How does a binder hold a surface that is greasy in the middle and studded with positive charge? That is the problem at this site, where oily side chains sit among several arginines. The target is PTS sugar transporter subunit IIB from Bacteria, part of a system that passes phosphate onto incoming sugars.

Target sequence: MDFSLVRVDNRLVHGQIIETWLPFLRATRIIVVNDEVASSFFRETVIRMAVPREVDVLVYGVEEFGLSDNARQNEDGRTIVLFSGLNDIMRAFEDGFRFPSLNIGNLYSDDCTLRCSPSVALAATDIAHIRTLLESGVTVELRSVPSDKPLDVRALLAPGNEQGR

The binder is a nanobody, a single antibody domain that grips mainly through three loops, CDR1 to CDR3. Residues are numbered sequentially along each chain as shown.

Starting nanobody, the first baseline: QVQLQESGGGLVQPGGSLRLSCIASGRTFITDVVGWFRQVPGKERTFVSGINLDNGRTYYVNSVKGRFTISRDRAKNTVYLQMNSLKPEDTAVYYCAAIELDTNLEYWGQGTQVTVSS

Backbone model:
């Protein structure tokens, strides 16, 4: 069964997740895939304190998540999976993690090549990762909160839509 | 620039009490998680207690549970660690740290010494 949401968000767990995505999806579980969080008791504690008590929180390092068959199982489909950037999701993808769609909610890079929205700025490496996911059949959307109209990334990457020429 | 400042450390007898304070210079604690850490010379910093200022949840390691209380005073923009029933093993430098939830930026103070000794 597919996850309810696979999302890239630089802030991982924050108000948009807690106040909008959790109730919208009726999610019962959040999986955070991030090496810094997985190796820091303080950062993991921060996330657990921000999430309602009735929602399960699981934290994995990227390699641990990508190689674990148990982490990929989703019996009820009510799980949100969060990565902080595209590099980490591609690392998990290369280890066998598969998903039909990807949401990009917040992603900002200092090396911005293409600004898609106020909350999404893509570096060249991000664009390369997105193209790889698209070629593999993954749908990629920009959508910060459920009330936003989702924006298909293919429209932004089509010839003639590139910023900065 | 944001800096955290601890105060309230000192020398106290076993069984005594101290109250540590943490304030951020140049900003107000609003949507932060604030944590207290402690460090004995030659060892790693360890987590002691934390509070999420957005939702009020608190967290304690087992060794201080029931003896230490973390709290905030909104009017004074201060986070406190009330330390009761102090033991010699509580002797350490205590650091305040914060993560601002909207930016995920992490800040640390310079530490305050707590010494529990006869």
């Amino acid at each position: 069964m597919d996850f309810s949401l696979v999302r890239v968000d630089n802030r991982l767990v924050h108000g948009q997740i807690i106040e909008t995505w959790l109730p919208f999806l009726r999610a019962t579980r959040i999986i955070v895939v991030n090496d810094e969080v997985a190796s820091s008791f303080f950062r993991e504690t921060v996330i657990r304190m921000a999430v309602p008590r009735e929602v399960d929180v699981l934290v994995y390092g990227v390699e641990e998540f990508g190689l674990s068959d148990n982490a990929r199982q989703n019996e009820d489909g009510r799980t949100i999976v969060l990565f902080s950037g595209l590099n980490d999701i591609m690392r998990a993808f290369e280890d066998g993690f598969r998903f039909p769609s990807l949401n990009i909610g917040n992603l900002y890079s200092d090396d911005c090549t293409l600004r898609c929205s106020p909350s999404v700025a893509l570096a060249a490496t991000d664009i390369a990762h997105i193209r790889t996911l698209l070629e593999s059949g993954v749908t990629v959307e920009l959508r910060s909160v459920p009330s936003d109209k989702p924006l298909d990334v293919r429209a932004l990457l089509a010839p003639g839509n590139e910023q900065g020429r | 620039q944001v800096q955290l400042q601890e105060s309230g450390g000192g020398l106290v007898q076993p069984g005594g009490s101290l109250r540590l304070s943490c304030i951020a210079s140049g900003r107000t604690f609003i949507t932060d998680v604030v944590g207290w850490f402690r460090q004995v010379p030659g060892k790693e910093r360890t987590f002691v207690s934390g509070i999420n200022l957005d939702n009020g949840r608190t967290y304690y390691v087992n060794s201080v549970k029931g003896r230490f209380t973390i709290s905030r005073d909104r009017a004074k923009n201060t986070v406190y660690l009330q330390m009761n029933s102090l033991k010699p093993e509580d002797t350490a430098v205590y650091y305040c740290a914060a993560i601002e939830l909207d930016t995920n930026l992490e800040y640390w103070g310079q530490g305050t010494q707590v010494t529990v000794s006869s």

Everything here is computed, structures and outcomes alike: no binder was made or tested, and the binding effects are predictions.

On the target, Phe42, Thr45, Val46 and Met49 line a helical face, with Arg43 beside them. In the starting model, the binder's Val33, Phe37, Phe47, Tyr59, Ala97 and Ile99 pack there, and its Glu106 forms a salt bridge with Arg43.

## Mutant 1: I51M and E106W

Problem: In CDR2, I51M replaces a side chain with no steady target contact. In CDR3, E106W replaces the acid paired with the target's Arg43. If you can, please tell me: does the binder become less sticky toward the target?

Solution: Yes, it is predicted to be less sticky, and the baseline stays. The model finds no dependable placement for this mutant, so its new contacts cannot be read. A likely factor is charge: Trp106 cannot offer Arg43 a negative partner.

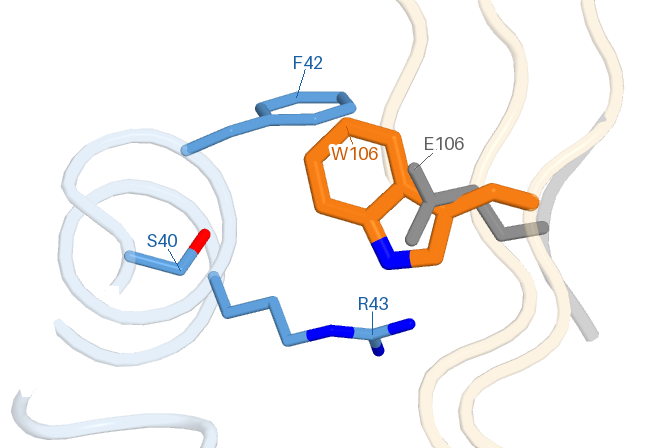
E106W with target residues Ser40, Phe42 and Arg43, the variant laid onto the earlier design's pose; old side chain gray, new one orange, target blue. Throughout, dashed lines are the polar contacts of just the one model drawn; the description keeps to bonds found in a majority of the models.

## Mutant 2: V33I, N52P and N55R

Problem: Val33 in CDR1 packs on the target's Val46. Asn52 and Asn55, both in CDR2, have no steady target contact. Does swapping in Ile33, Pro52 and Arg55 make this binder stickier?

Solution: No, the prediction is less sticky, and the baseline is unchanged. Again the modelled pose is too uncertain to interpret. Proline's rigid ring may disturb the CDR2 loop, though the three swaps cannot be separated.

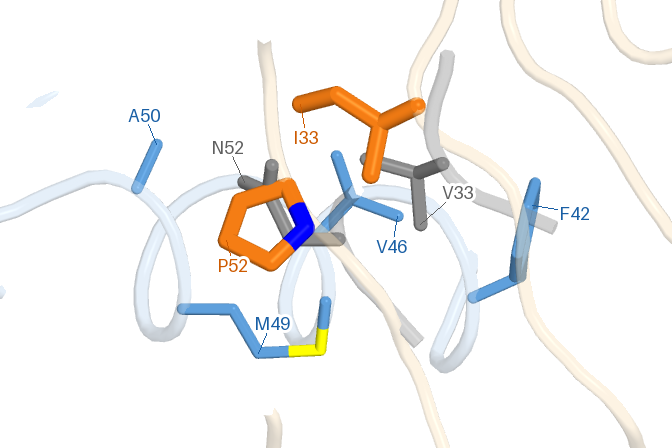
V33I and N52P beside target residues Phe42, Val46, Met49 and Ala50.

## Mutant 3: R57Q, I99Y and N104Q

Problem: Arg57 in CDR2 only grazes the target's Ala50. In CDR3, Ile99 packs on Phe42 and Arg43, while Asn104 just brushes Arg43. What consequence do R57Q, I99Y and N104Q have for binding?

Solution: Binding is predicted to become much stronger, and all three swaps enter the new baseline. The binder shifts on the target. Tyr99 packs on Phe42 and Val46 and hydrogen-bonds to Arg43; Gln104 packs on Arg11; Gln57 lies lightly against Pro52 and Arg53. Elsewhere, Val33 reaches Ala50, Asn52 hydrogen-bonds to the backbone of Met49, and Leu101 packs on His14. Tyrosine probably suits this spot because it is both aromatic and polar, but the gain belongs to the set.

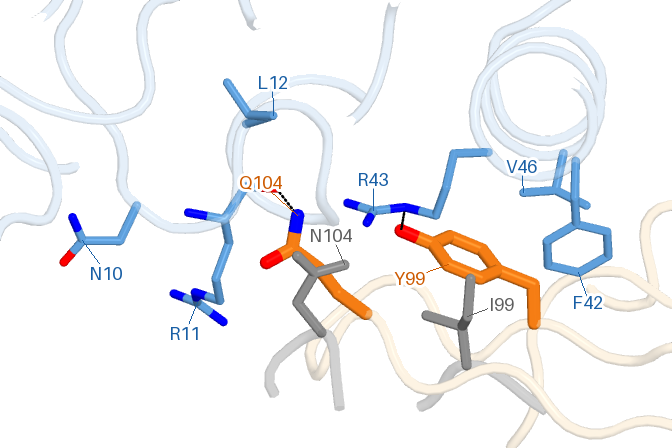
I99Y and N104Q near target residues Arg11, Phe42, Arg43 and Val46.

## Mutant 4: I30G and N55L

Problem: Ile30 in CDR1 and Asn55 in CDR2 both lack steady contact with the target. State whether I30G with N55L is favourable or unfavourable for binding.

Solution: Neither; the pair is predicted to be about neutral, and the baseline stays. Leu55 now packs on the target's Pro52, as does Gln57, while Gly30 touches nothing steadily. The contacts don't explain why the added greasy packing brings no overall gain.

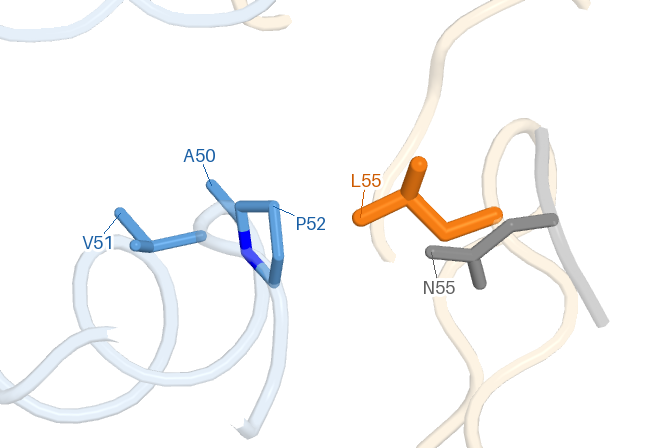
N55L beside target residues Ala50, Val51 and Pro52.

## Mutant 5: N52Q and D102S

Problem: Asn52 in CDR2 hydrogen-bonds to the backbone of the target's Met49, and Asp102 in CDR3 does the same to the backbone of Gly15. In which direction do N52Q and D102S push binding?

Solution: Sharply downward, by prediction, so the baseline holds. No trustworthy pose emerges. Gln52 keeps the amide but is longer, and Ser102 loses the acid's charge; either change could upset a hydrogen bond, and the mutant does not say which matters more.

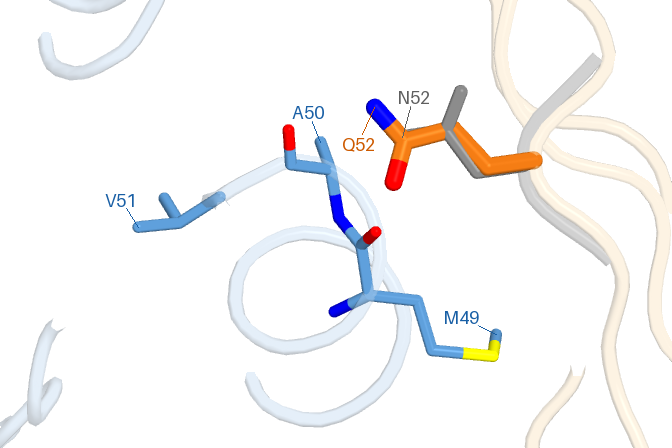
N52Q near target residues Met49, Ala50 and Val51, the variant laid onto the earlier design's pose.

## Mutant 6: D54K and N55L

Problem: Asp54 and Asn55 are CDR2 neighbours without steady target contacts. If you can, please tell me: with D54K and N55L, does the binder become less sticky?

Solution: No, it is predicted to be stickier, and both swaps join the baseline. Leu55 packs on the target's Pro52, and Lys54 lightly touches Glu19. Replacing a negative charge with a positive one near that glutamate is a plausible help, but N55L arrives alongside it, so neither gets sole credit.

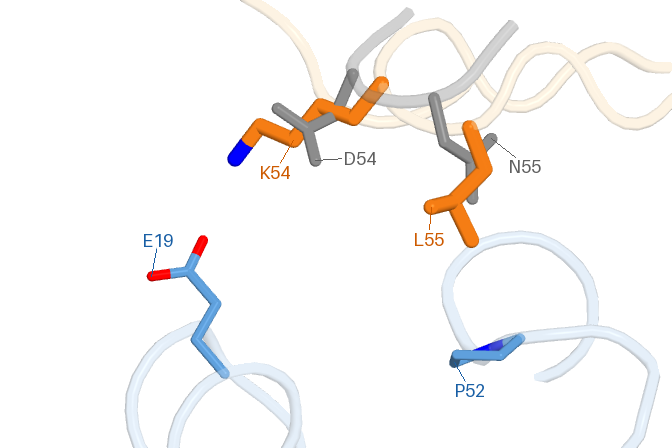
N55L and D54K with target residues Glu19 and Pro52.

## Mutant 7: Y99N and L101V

Problem: In CDR3, Tyr99 packs on the target's Phe42 and Val46, and Leu101 packs on His14 and Ala50. Does trimming them to Asn99 and Val101 make the binder stickier?

Solution: No, it is predicted to be far less sticky; the baseline stays. Asn99 keeps Val46 but loses Phe42, while Val101 keeps both its partners. Val33 also loses Val46. New contacts, including a Lys54 salt bridge with Glu19, don't compensate. Losing the aromatic ring at 99 is the likelier cause.

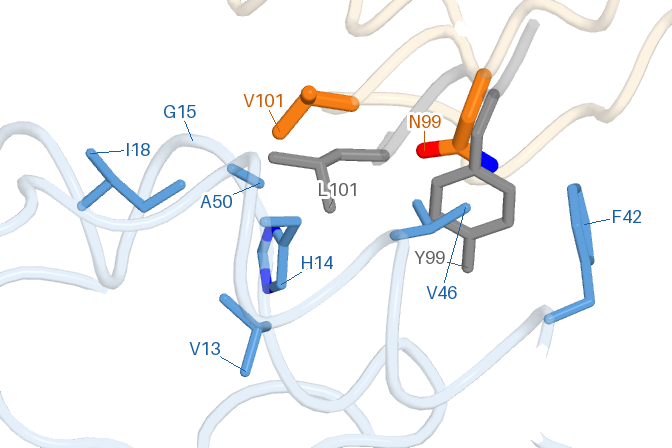
L101V and Y99N with target residues His14, Phe42, Val46 and Ala50.

## Mutant 8: V33A and Q57R

Problem: Val33 packs on the target's Val46, Met49 and Ala50. Gln57 packs on Arg53 and hydrogen-bonds to its backbone. What consequence do V33A and Q57R have for binding?

Solution: Binding is predicted to become much weaker, and the baseline remains. The pose is unreliable, so the cause stays open. One candidate is charge, since Arg57 would sit near the target's own Arg53.

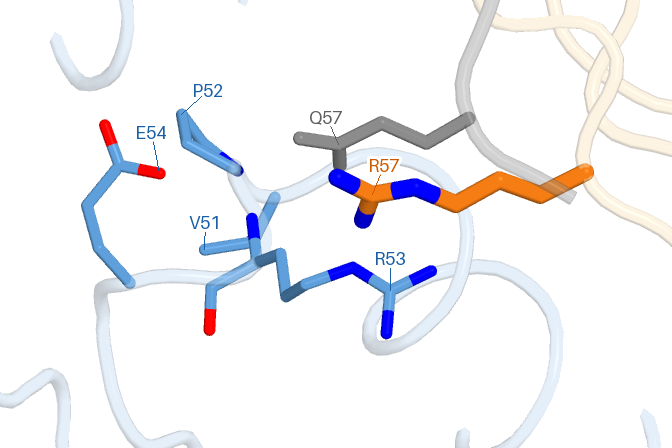
Q57R near target residues Pro52, Arg53 and Glu54.

## Mutant 9: L55I and A97P

Problem: Leu55 packs on the target's Pro52, and Ala97, at the start of CDR3, packs on Phe42. State whether L55I with A97P is favourable or unfavourable.

Solution: Unfavourable, by prediction, so the baseline stands. Ile55 only skims Pro52. Pro97 still packs on Phe42, and contacts appear elsewhere, including an Asp102 salt bridge with Arg11. The contacts don't account for the loss; proline's stiffness may strain the loop.

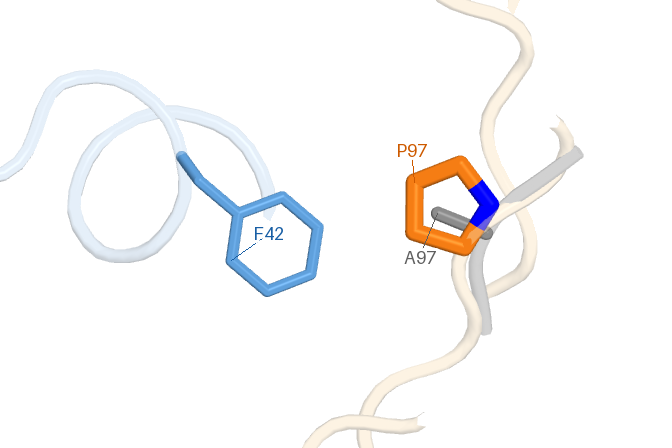
A97P against target residue Phe42.

## Mutant 10: V33L, I51W and Q104Y

Problem: Val33 packs on the target's Val46, Met49 and Ala50, Ile51 grazes Met49, and Gln104 packs on Arg11. In which direction do Leu33, Trp51 and Tyr104 push binding?

Solution: Strongly downward, as predicted; the baseline is kept. Leu33 and Trp51 keep the old contacts, and Tyr104 even adds hydrogen bonds to the backbone of Asn10 and Arg11. Leu101 loses His14. That seems too little to explain the drop, though three larger side chains may crowd the interface.

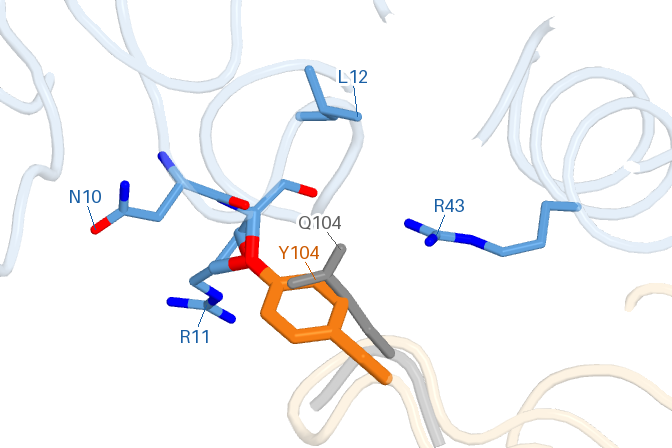
Q104Y near target residues Asn10, Arg11, Leu12 and Arg43.

## Mutant 11: N52L, Q57W and L101Y

Problem: Asn52 hydrogen-bonds to the backbone of the target's Met49 and Ala50, Gln57 to that of Arg53, and Leu101 packs on His14 and Ala50. If you can, please tell me: do Leu52, Trp57 and Tyr101 make the binder less sticky?

Solution: Yes, far less sticky, by prediction, and the baseline stays. The model offers no pose worth reading. Leu52 cannot form a side-chain hydrogen bond, a probable part of the loss.

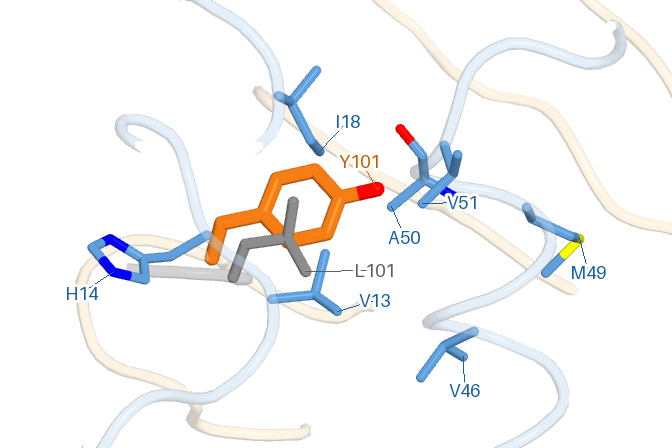
L101Y with target residues His14, Val46, Met49 and Ala50, the variant laid onto the earlier design's pose.

## Mutant 12: G50Y and N52T

Problem: Gly50, at the edge of CDR2, barely reaches the target's Met49; Asn52 hydrogen-bonds to the backbone of Met49 and Ala50. Do G50Y and N52T make this binder stickier?

Solution: No, the prediction is much less sticky, and the baseline holds. The pose is again uncertain. Tyr50 puts a bulky ring where there was no side chain, so crowding is a reasonable guess, but N52T may share the blame.

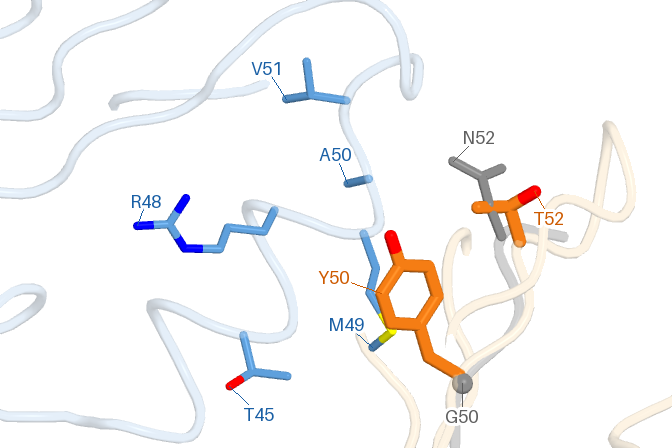
N52T and G50Y near target residues Arg48, Met49 and Ala50, the variant laid onto the earlier design's pose.

## Mutant 13: A97G and Q104T

Problem: Ala97 packs on the target's Phe42, and Gln104 packs on Arg11. What consequence do A97G and Q104T have for binding?

Solution: Binding is predicted to weaken greatly; the baseline stays. Gly97 hardly meets Phe42, while Thr104 still packs on Arg11 and Lys54 gains a salt bridge with Glu19. The lost methyl group at 97 may contribute, but seems a small cause for so large an effect.

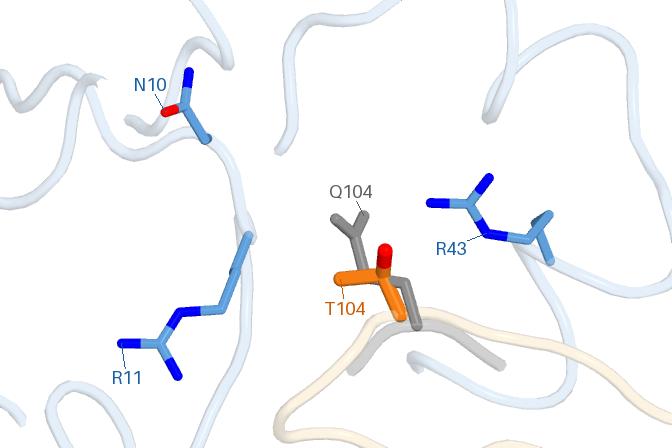
Q104T with target residues Asn10, Arg11 and Arg43.

## Mutant 14: D102Q and Q104Y

Problem: Asp102 hydrogen-bonds through its backbone to the target's Arg11 and through its side chain to the backbone of Gly15. Gln104 packs on Arg11. State whether D102Q with Q104Y is favourable or unfavourable.

Solution: Very unfavourable, by prediction, and the baseline is retained. Gln102 merely grazes Arg11, having lost both hydrogen bonds. Tyr104 gains several to the target's backbone, yet they don't rescue the design. Losing Asp102's bonds is the likelier reason.

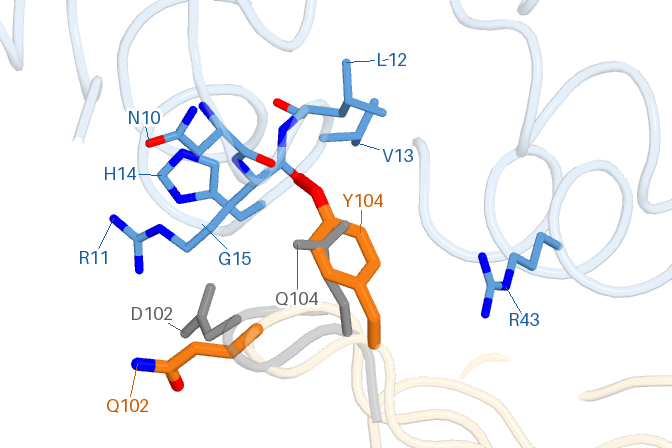
Q104Y and D102Q near target residues Asn10, Arg11, Leu12 and Gly15.

## Mutant 15: Q57R and Y99I

Problem: Gln57 packs on the target's Arg53 and hydrogen-bonds to its backbone; Tyr99 packs on Phe42 and Val46. In which direction do Arg57 and Ile99 push binding?

Solution: Steeply downward, by prediction, so the baseline remains. Ile99 keeps both partners, and Glu106 regains its salt bridge with Arg43. But Arg57 only brushes Pro52 and Arg53, and Leu55 loses Pro52. Like charges at 57 and Arg53 may be part of the problem.

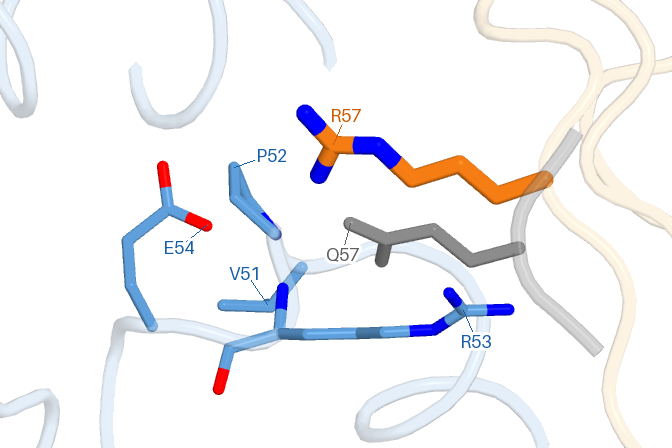
Q57R beside target residues Pro52, Arg53 and Glu54.

## Mutant 16: V33A, Q57L and Y59N

Problem: Val33 packs on the target's Val46, Met49 and Ala50, Gln57 binds at Arg53, and Tyr59 packs on Met49 and Arg53. If you can, please tell me: do Ala33, Leu57 and Asn59 make the binder less sticky?

Solution: Yes, far less sticky, as predicted; the baseline stays. No pose is reliable enough to assign blame. All three swaps give up size or polarity at positions that touch the target, which fits the loss.

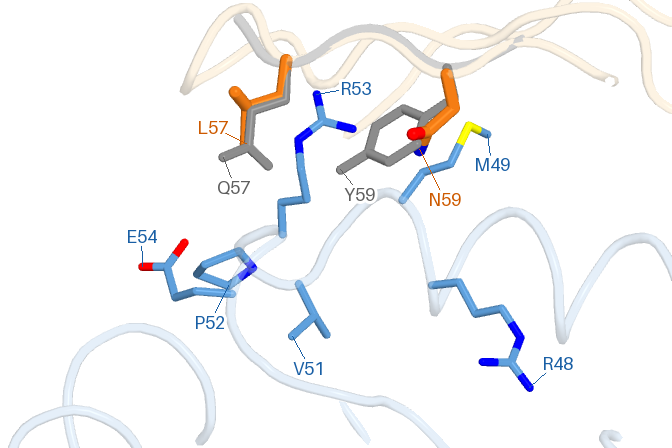
Q57L and Y59N near target residues Met49, Pro52 and Arg53, the variant laid onto the earlier design's pose.

## The best design

The best design overall is the baseline set by mutant 6, carrying R57Q, I99Y, N104Q, D54K and N55L. It is predicted to bind far more strongly than the start.

Final sequence: QVQLQESGGGLVQPGGSLRLSCIASGRTFITDVVGWFRQVPGKERTFVSGINLKLGQTYYVNSVKGRFTISRDRAKNTVYLQMNSLKPEDTAVYYCAAYELDTQLEYWGQGTQVTVSS

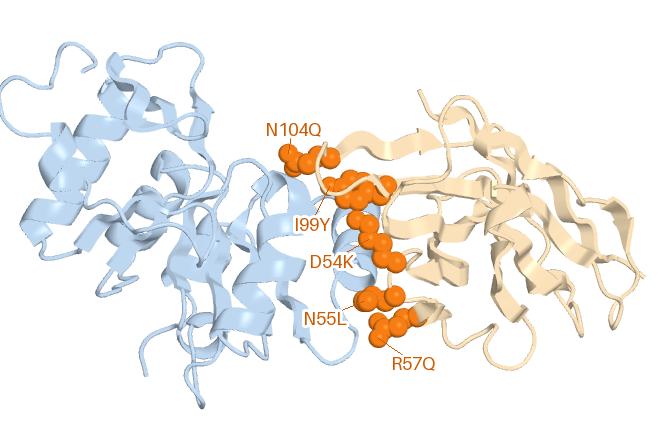
The whole final complex, target pale blue and binder pale orange, with the side chains that differ from the start as orange spheres.

## What this target wants from a binder

Problem: Which positions carry the interface, and what does each need?

Solution: The predictions favor a compact greasy core. Val33 faces the target's Val46, Met49 and Ala50, and mutants with Ile, Ala or Leu there all lose. Ala97 sits against Phe42, where sets containing Pro or Gly fare worse. Position 99 favors an aromatic, polar Tyr over Asn or Ile, and Leu101 fills the space by His14 and Ala50.

Around that core, the predictions favor precise polar groups. Asn52 reaches the backbone of Met49 and Ala50, and no set replacing it succeeds. Gln57 does the same at Arg53, where Arg, Trp and Leu all appear in losing sets. Asp102 holds Arg11 and Gly15, and Gln104 covers Arg11. At the edge, Lys54 near Glu19 and Leu55 on Pro52 look helpful together.

What to avoid, by the same predictions, is bulk at Gly50, added positive charge near Arg53, and loss of Asp102's acid. Most swaps were modelled in groups, so these are leanings about positions, not proven effects of single residues.